Client: The site on this molybdenum cofactor carrier from Gigasporaceae mixes greasy side chains, charges and exposed loop backbone. How can a minibinder cover the grease without stranding polar groups?

The target: MPKIIVISGDQTGVERAALDAAIDKNFEIEGFCTEGRLAEDDVLSERYNKLEELNTKSYLKRHEKNLQLGDKTLIIMISNLKIDDKTLPIVKEEESKTIYLDKNFEQNKTQINPLIKWIKNKEIKKLFISGPTESYNNNVNIYNITYNFLFHLLSELENLD

The starting binder: MTDEQRAQFKGLNALFAAMAYVRGLRRFRKNPNGRSEEEIERDAEAFAERFLERLEAELERQQ

Here is the predicted structure of the unmutated complex.
Amino acid sequence: MPKIIVISGDQTGVERAALDAAIDKNFEIEGFCTEGRLAEDDVLSERYNKLEELNTKSYLKRHEKNLQLGDKTLIIMISNLKIDDKTLPIVKEEESKTIYLDKNFEQNKTQINPLIKWIKNKEIKKLFISGPTESYNNNVNIYNITYNFLFHLLSELENLD
Amino acid sequence: MTDEQRAQFKGLNALFAAMAYVRGLRRFRKNPNGRSEEEIERDAEAFAERFLERLEAELERQQ
């Protein structure tokens, strides 16, 4: 089967890391960005030209379009904060999975095989990856933690092709 | 809650708003009750805003 397509959007942090890991591992990317191609840090570079620009500045509508584009959604969180499920409006598990990454990459590696199984068992072809922006925590490099994890995940998926 | 944890949570507001928005959209699209798609989108945006207000209040209680 062909490689999965990585879907993400125009924000820093998790979304930027997902696009970069996919590009660097030669996985195709797709997705939408907001009008003006603006992220927290600046206008998106030409590296992300495959993202289709919407005619709205609404991050909410952009997120919904990317969610619709994907077969399933992976939400990557980088936080010790536990929020009661009744308080968090997470899309039901059928359509999404949420994982939590630690600063320590070795602890994150145990999540790789379960994710691979999930991707294969659900026959995911287009995976929307999203999460917090870089401003979420100035003392934690959200981009690097996410990039390293996804680079390893995609490398393992490539090897199972 | 530490200052670091509080800052981490503030950076999640856009993500949480987007997730709540999608939940509202799905709920309202199942029962449009005469609303246009534009009206449903506005209602979903309001739903997301109320969710953020509740979440911020919950975090303040955890101090």

Consultant: Its first helix lays leucines and a phenylalanine against the target's Ile75, Met77 and Leu88, with salt bridges nearby. All structures and binding outcomes here are computed rather than measured.

Client: The binder's Glu4, in helix 1, grazes the target's Asn139. Does E4K improve binding, or is it a liability?

Consultant: Neither; it's predicted to be neutral. Lys4 finds no steady partner, so its charge probably matters little in this pose.

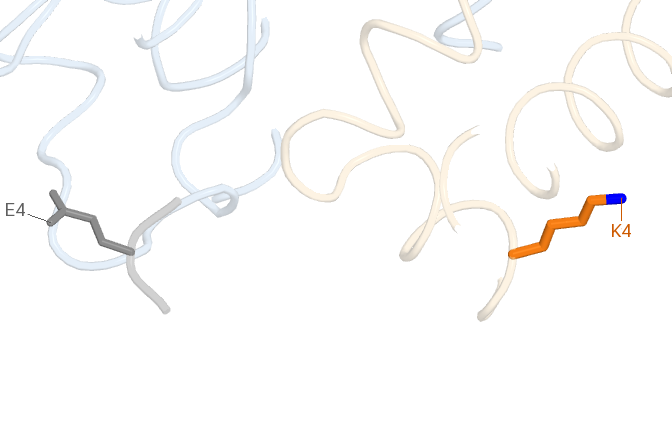
E4K, with the old binder overlaid, old side chain gray and new orange; target residues are blue in close-ups, but none is near enough here. Only one of the repeated predictions is pictured each time, with dashes for its possible hydrogen bonds; some don't hold up in repeat predictions, and the text doesn't count them.

Client: In that helix, Phe9 brushes the target's Tyr136, and Phe16 rests against its Met77, Ile83 and Leu88. With F9Y and F16E, would the binder lose grip?

Consultant: Yes, its predicted grip loosens. The pose shifts, Tyr9 meets the target's Tyr59 and Leu60, and Glu16 keeps only Leu88. A carboxylate probably suits that greasy patch poorly, though neither replacement is isolated.

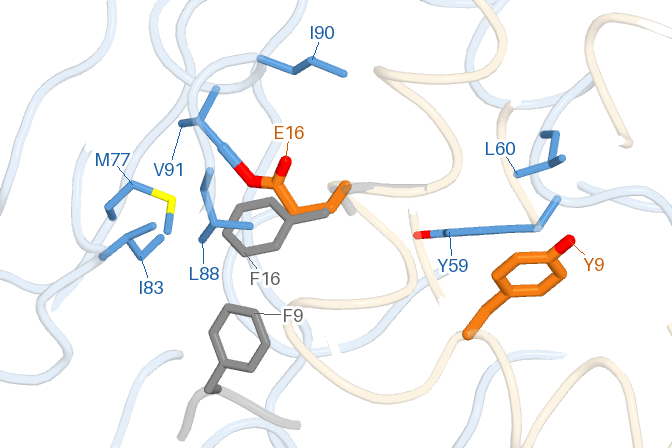
F9Y and F16E, with target Tyr59, Leu60, Met77, Ile83 and Leu88.

Client: Ala7 also skims the target's Tyr136. Say what A7Q does to the interaction.

Consultant: Nothing notable; the modelled interaction holds. Gln7 reaches the target's Asn138, apparently adding little.

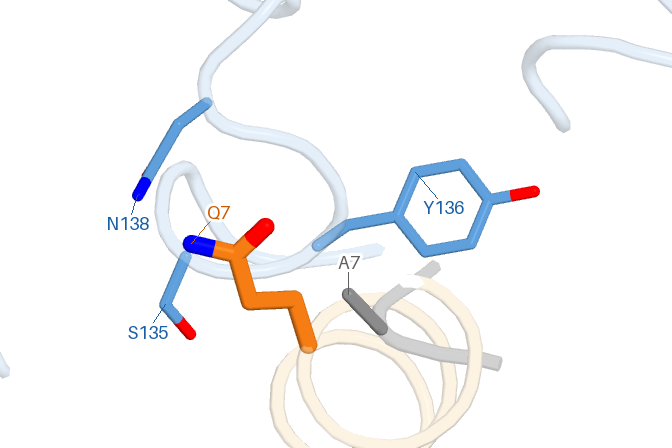
A7Q, with target Ser135, Tyr136 and Asn138.

Client: Gln8 contacts the target's Tyr136 and Asn137, with a backbone hydrogen bond to the former. Phe51, in helix 2, covers its Thr87, Leu88 and Pro89. Are Q8Y and F51Y together a gain or a loss?

Consultant: A predicted gain, making this the current lead. Tyr8 nestles among the target's Ile78, Leu81 and Pro132 and hydrogen-bonds to Ile78's backbone, while Tyr51 retains Pro89. The binder's Gly11 gains a backbone bond to target Thr133. Tyrosine can satisfy grease and backbone at once, which may help, but the credit belongs to the pair.

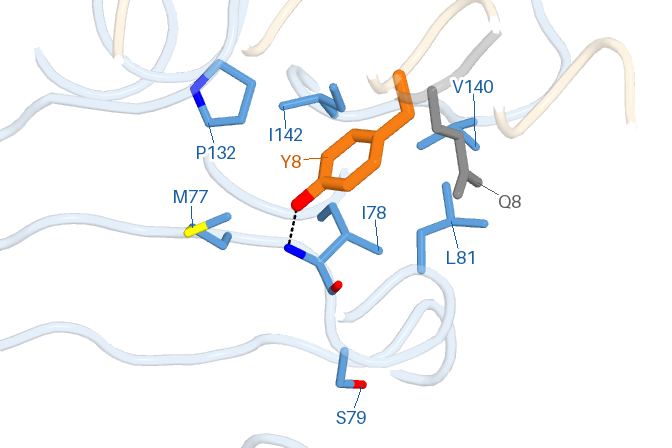
Q8Y, with target Ile78, Leu81 and Pro132.

Client: Glu4 now forms a salt bridge with the target's Lys103 and touches its Val140; Leu15 lies against its Ile75 and Gly131. Would you expect E4Q with L15A to destabilise the complex?

Consultant: Yes, severely, by prediction: no reliable pose emerges. Losing a charge pair and shrinking a hydrophobic anchor could both contribute.

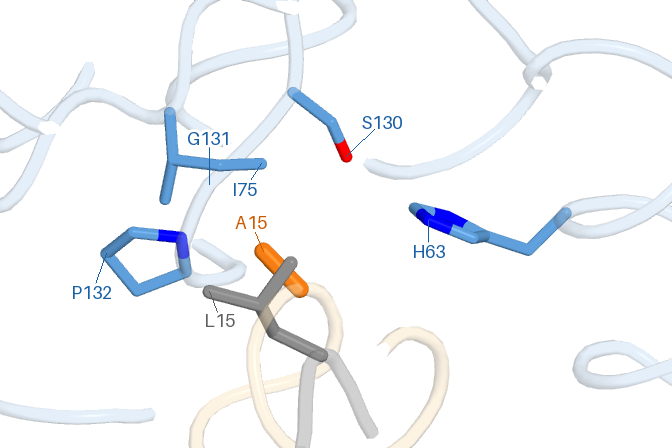
L15A, with target Ile75, Gly131 and Pro132.

Client: Phe9 now just reaches the target's Leu81. Does F9H improve binding, or is it a liability?

Consultant: Neither; it's computed to be neutral, so Phe9 stays. His9 meets the target's Ile83, suggesting that this spot tolerates a more polar ring.

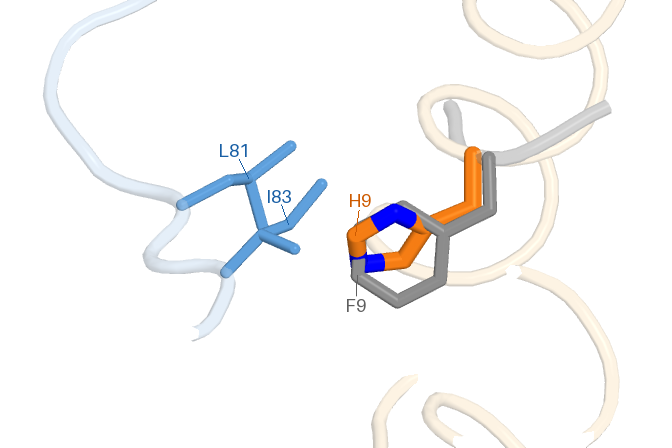
F9H, with target Leu81 and Ile83.

Client: Take Phe9 again, plus Ala18, which sits against the target's His63. With F9Y and A18G, would the binder lose grip?

Consultant: No, its predicted grip tightens, and both enter the current lead. Tyr9 leans on the target's Ile83, while Gly18 only skims its Leu60 and His63. The binder's Glu45 gains target Leu60, and Tyr51 gains Val91. Removing a methyl may let the helices settle differently, though the two effects cannot be separated.

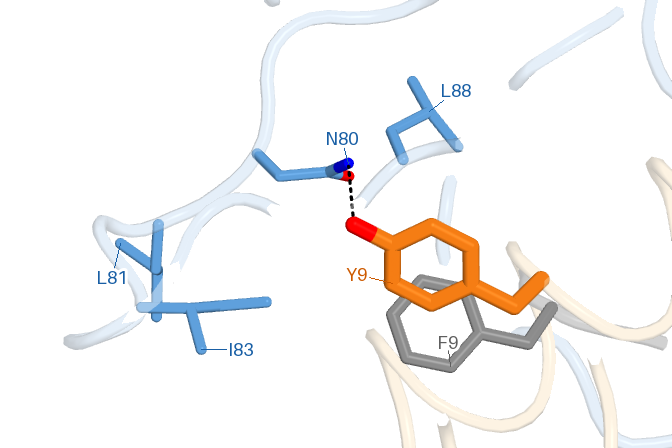
F9Y, with target Leu81, Ile83 and Leu88.

Client: Ala14, in helix 1, has no steady partner. Say what A14Q does to the interaction.

Consultant: It tightens the modelled interaction and joins the current lead. Gln14 lies against the target's Gln11 and Tyr59 and hydrogen-bonds to its Arg62. The longer amide probably reaches a polar patch that alanine cannot.

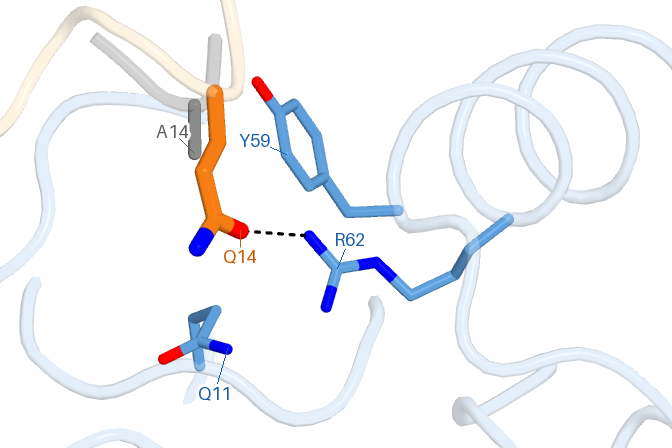
A14Q, with target Gln11, Tyr59 and Arg62.

Client: Ala17 touches the target's Tyr59. Is A17G a gain or a loss?

Consultant: Seemingly a wash in the predictions, so alanine stays. Gly17 merely grazes the target's Leu60, but a new salt bridge from the binder's Glu45 to target Lys61 may compensate.

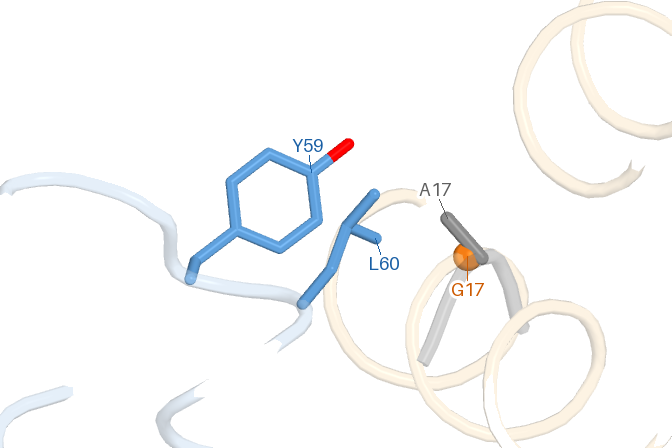
A17G, with target Tyr59 and Leu60.

Client: Tyr8 still sits among the target's Ile78, Leu81 and Pro132, while Phe16 now only brushes its Met77 and Ile90. Would you expect Y8Q with F16L to destabilise the complex?

Consultant: Yes, the predicted destabilisation is large. Gln8 moves to the target's Tyr136, giving up the Ile78 hydrogen bond, and Leu16 meets its Leu88. Losing both rings may leave too much greasy surface uncovered.

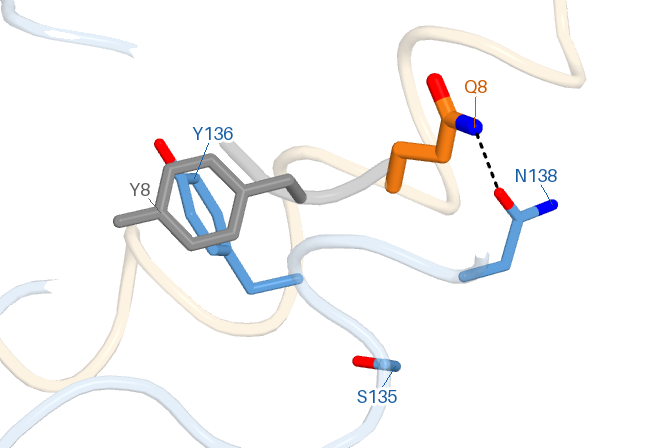
Y8Q, with the old binder overlaid, beside target Ser135, Tyr136 and Asn138.

Client: Now pair Y8Q with K10E, where Lys10 skims the target's Ser135. Does that improve binding, or is it a liability?

Consultant: Neither; it's predicted to be neutral, and the current lead stands. The pose shifts, Gln8 meets the target's Tyr136, and Glu10 makes only glancing contacts. The binder's Phe16 gains target Met77 and Val91, perhaps compensating. So Tyr8 is not indispensable.

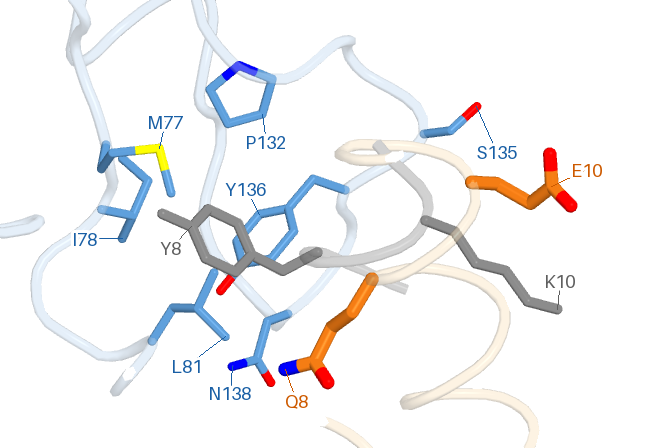
Y8Q and K10E, with target Ile78, Leu81, Pro132, Ser135 and Tyr136.

Client: Glu49, in helix 2, has no steady partner. With Y8Q and E49F, would the binder lose grip?

Consultant: Yes, its predicted grip loosens greatly. The pose shifts, with Gln8 on the target's Tyr136 and Phe49 on its Leu60. Since Y8Q is tolerated alongside K10E, the combination may be at fault; the contacts don't settle why.

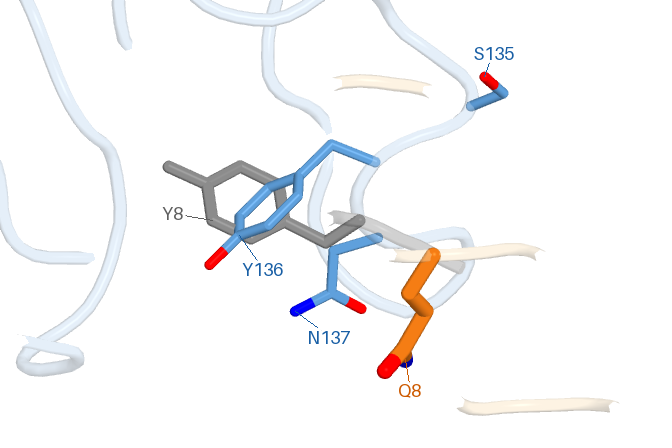
Y8Q, with the old binder overlaid, beside target Ser135, Tyr136 and Asn137.

Client: Leu15 covers the target's Ile75 and Gly131. Tyr51 lies on its Pro89 and Val91, hydrogen-bonding to Pro89's backbone. Say what L15S with Y51T does to the interaction.

Consultant: It loosens the modelled interaction sharply. The pose shifts, and both new side chains hardly reach the target. Small polar groups probably cannot fill these hydrophobic spaces, though the blame cannot be divided.

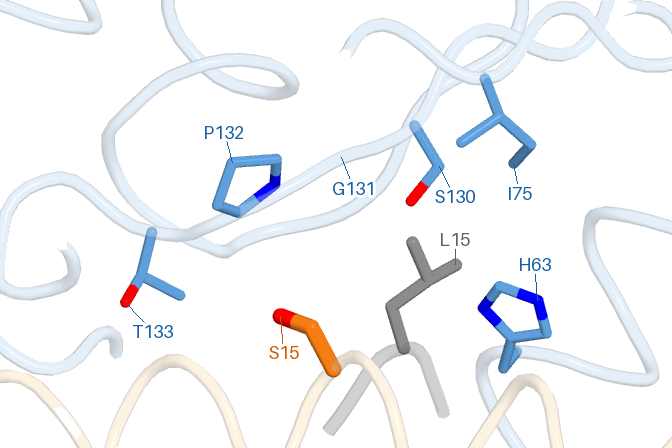
L15S, with target Ile75, Gly131, Pro132 and Thr133.

Client: In helix 1, Leu12 contacts the target's Met77 and Pro132, and Leu25 its Glu64. Are L12V and L25E a gain or a loss?

Consultant: A large predicted loss. Val12 keeps both partners and adds the target's Gly131, and Glu25 hydrogen-bonds to its Gln68, but the binder's Gly11 loses its bonds to target Thr133. Valine may unsettle the helix, or Glu25 may be repelled by Glu64.

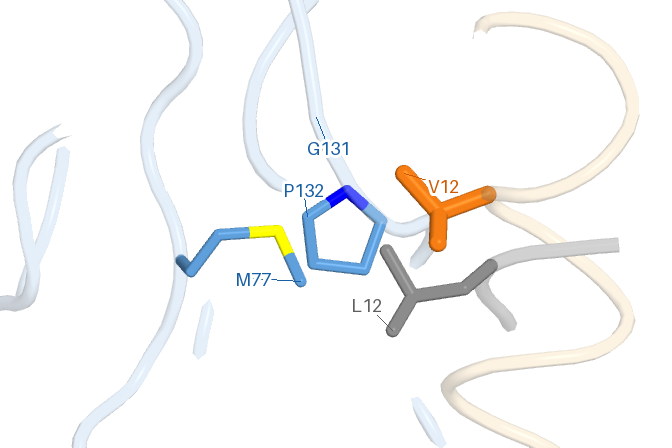
L12V, with target Met77, Gly131 and Pro132.

Client: Take Leu25 again, plus Glu45 in helix 2, which touches the target's Leu60. Would you expect L25Y with E45Y to destabilise the complex?

Consultant: Yes, the complex is predicted to be much less stable. Tyr45 keeps Leu60, but Tyr25 leaves the target's Glu64 and just brushes its Gln68. Bulky rings may fit this charged edge poorly.

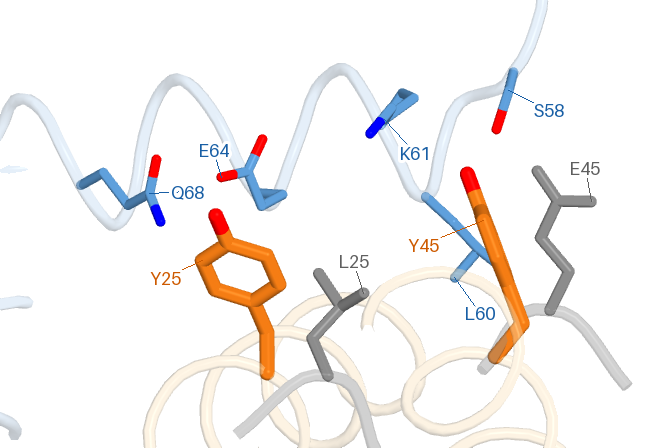
L25Y and E45Y, with target Leu60, Lys61, Glu64 and Gln68.

Client: In helix 2, Leu52 grazes the target's Tyr59, while Glu58 touches its Thr87 and Leu88, hydrogen-bonding to Thr87. Do L52F and E58G improve binding, or are they a liability?

Consultant: They're a large predicted liability. Neither new residue holds a steady contact. Glycine removes the hydrogen bond and may fray the helix, though Phe52 could contribute too.

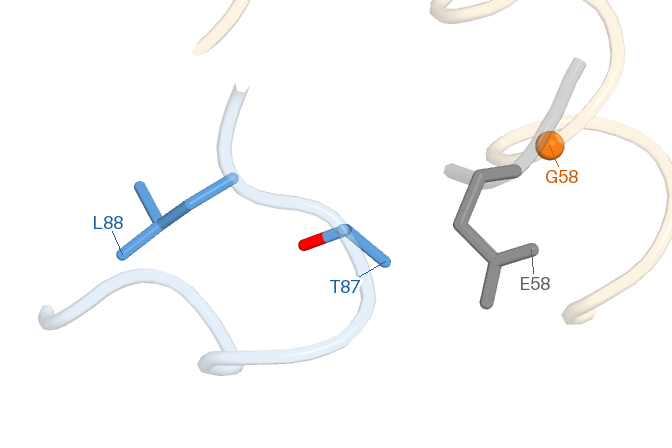
E58G, with target Thr87 and Leu88.

Client: Which design comes out best?

Consultant: The one carrying Q8Y, F9Y, A14Q, A18G and F51Y. It has a confidently modelled interface and far better predicted binding than the start.

Its sequence: MTDEQRAYYKGLNQLFAGMAYVRGLRRFRKNPNGRSEEEIERDAEAFAERYLERLEAELERQQ

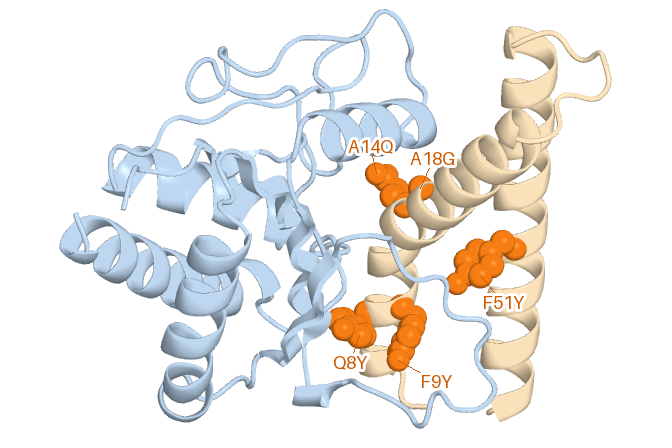
The final complex, target pale blue and binder pale orange, with changed side chains as orange spheres.

Client: So what does this target want from a binder?

Consultant: The predictions favor leucines at binder positions 12 and 15, over the target's Met77 and Ile75, and tyrosines at 8, 9 and 51, where rings cover grease and hydrogen bonds reach the target's backbone. Glycine at 11 lies close to target Thr133, and glutamine at 14, the only gain isolated to one replacement, engages Arg62.

Around that core, they favor keeping the binder's Phe16 and Leu25, its Glu58 for target Thr87, and its salt bridges: Glu4 to target Lys103, Arg29 to Glu64 and Glu41 to Lys61. They disfavor small residues at 15 and 51, acid at 16, acid or a ring at 25, and glycine at 58, although each of these warnings comes from paired replacements.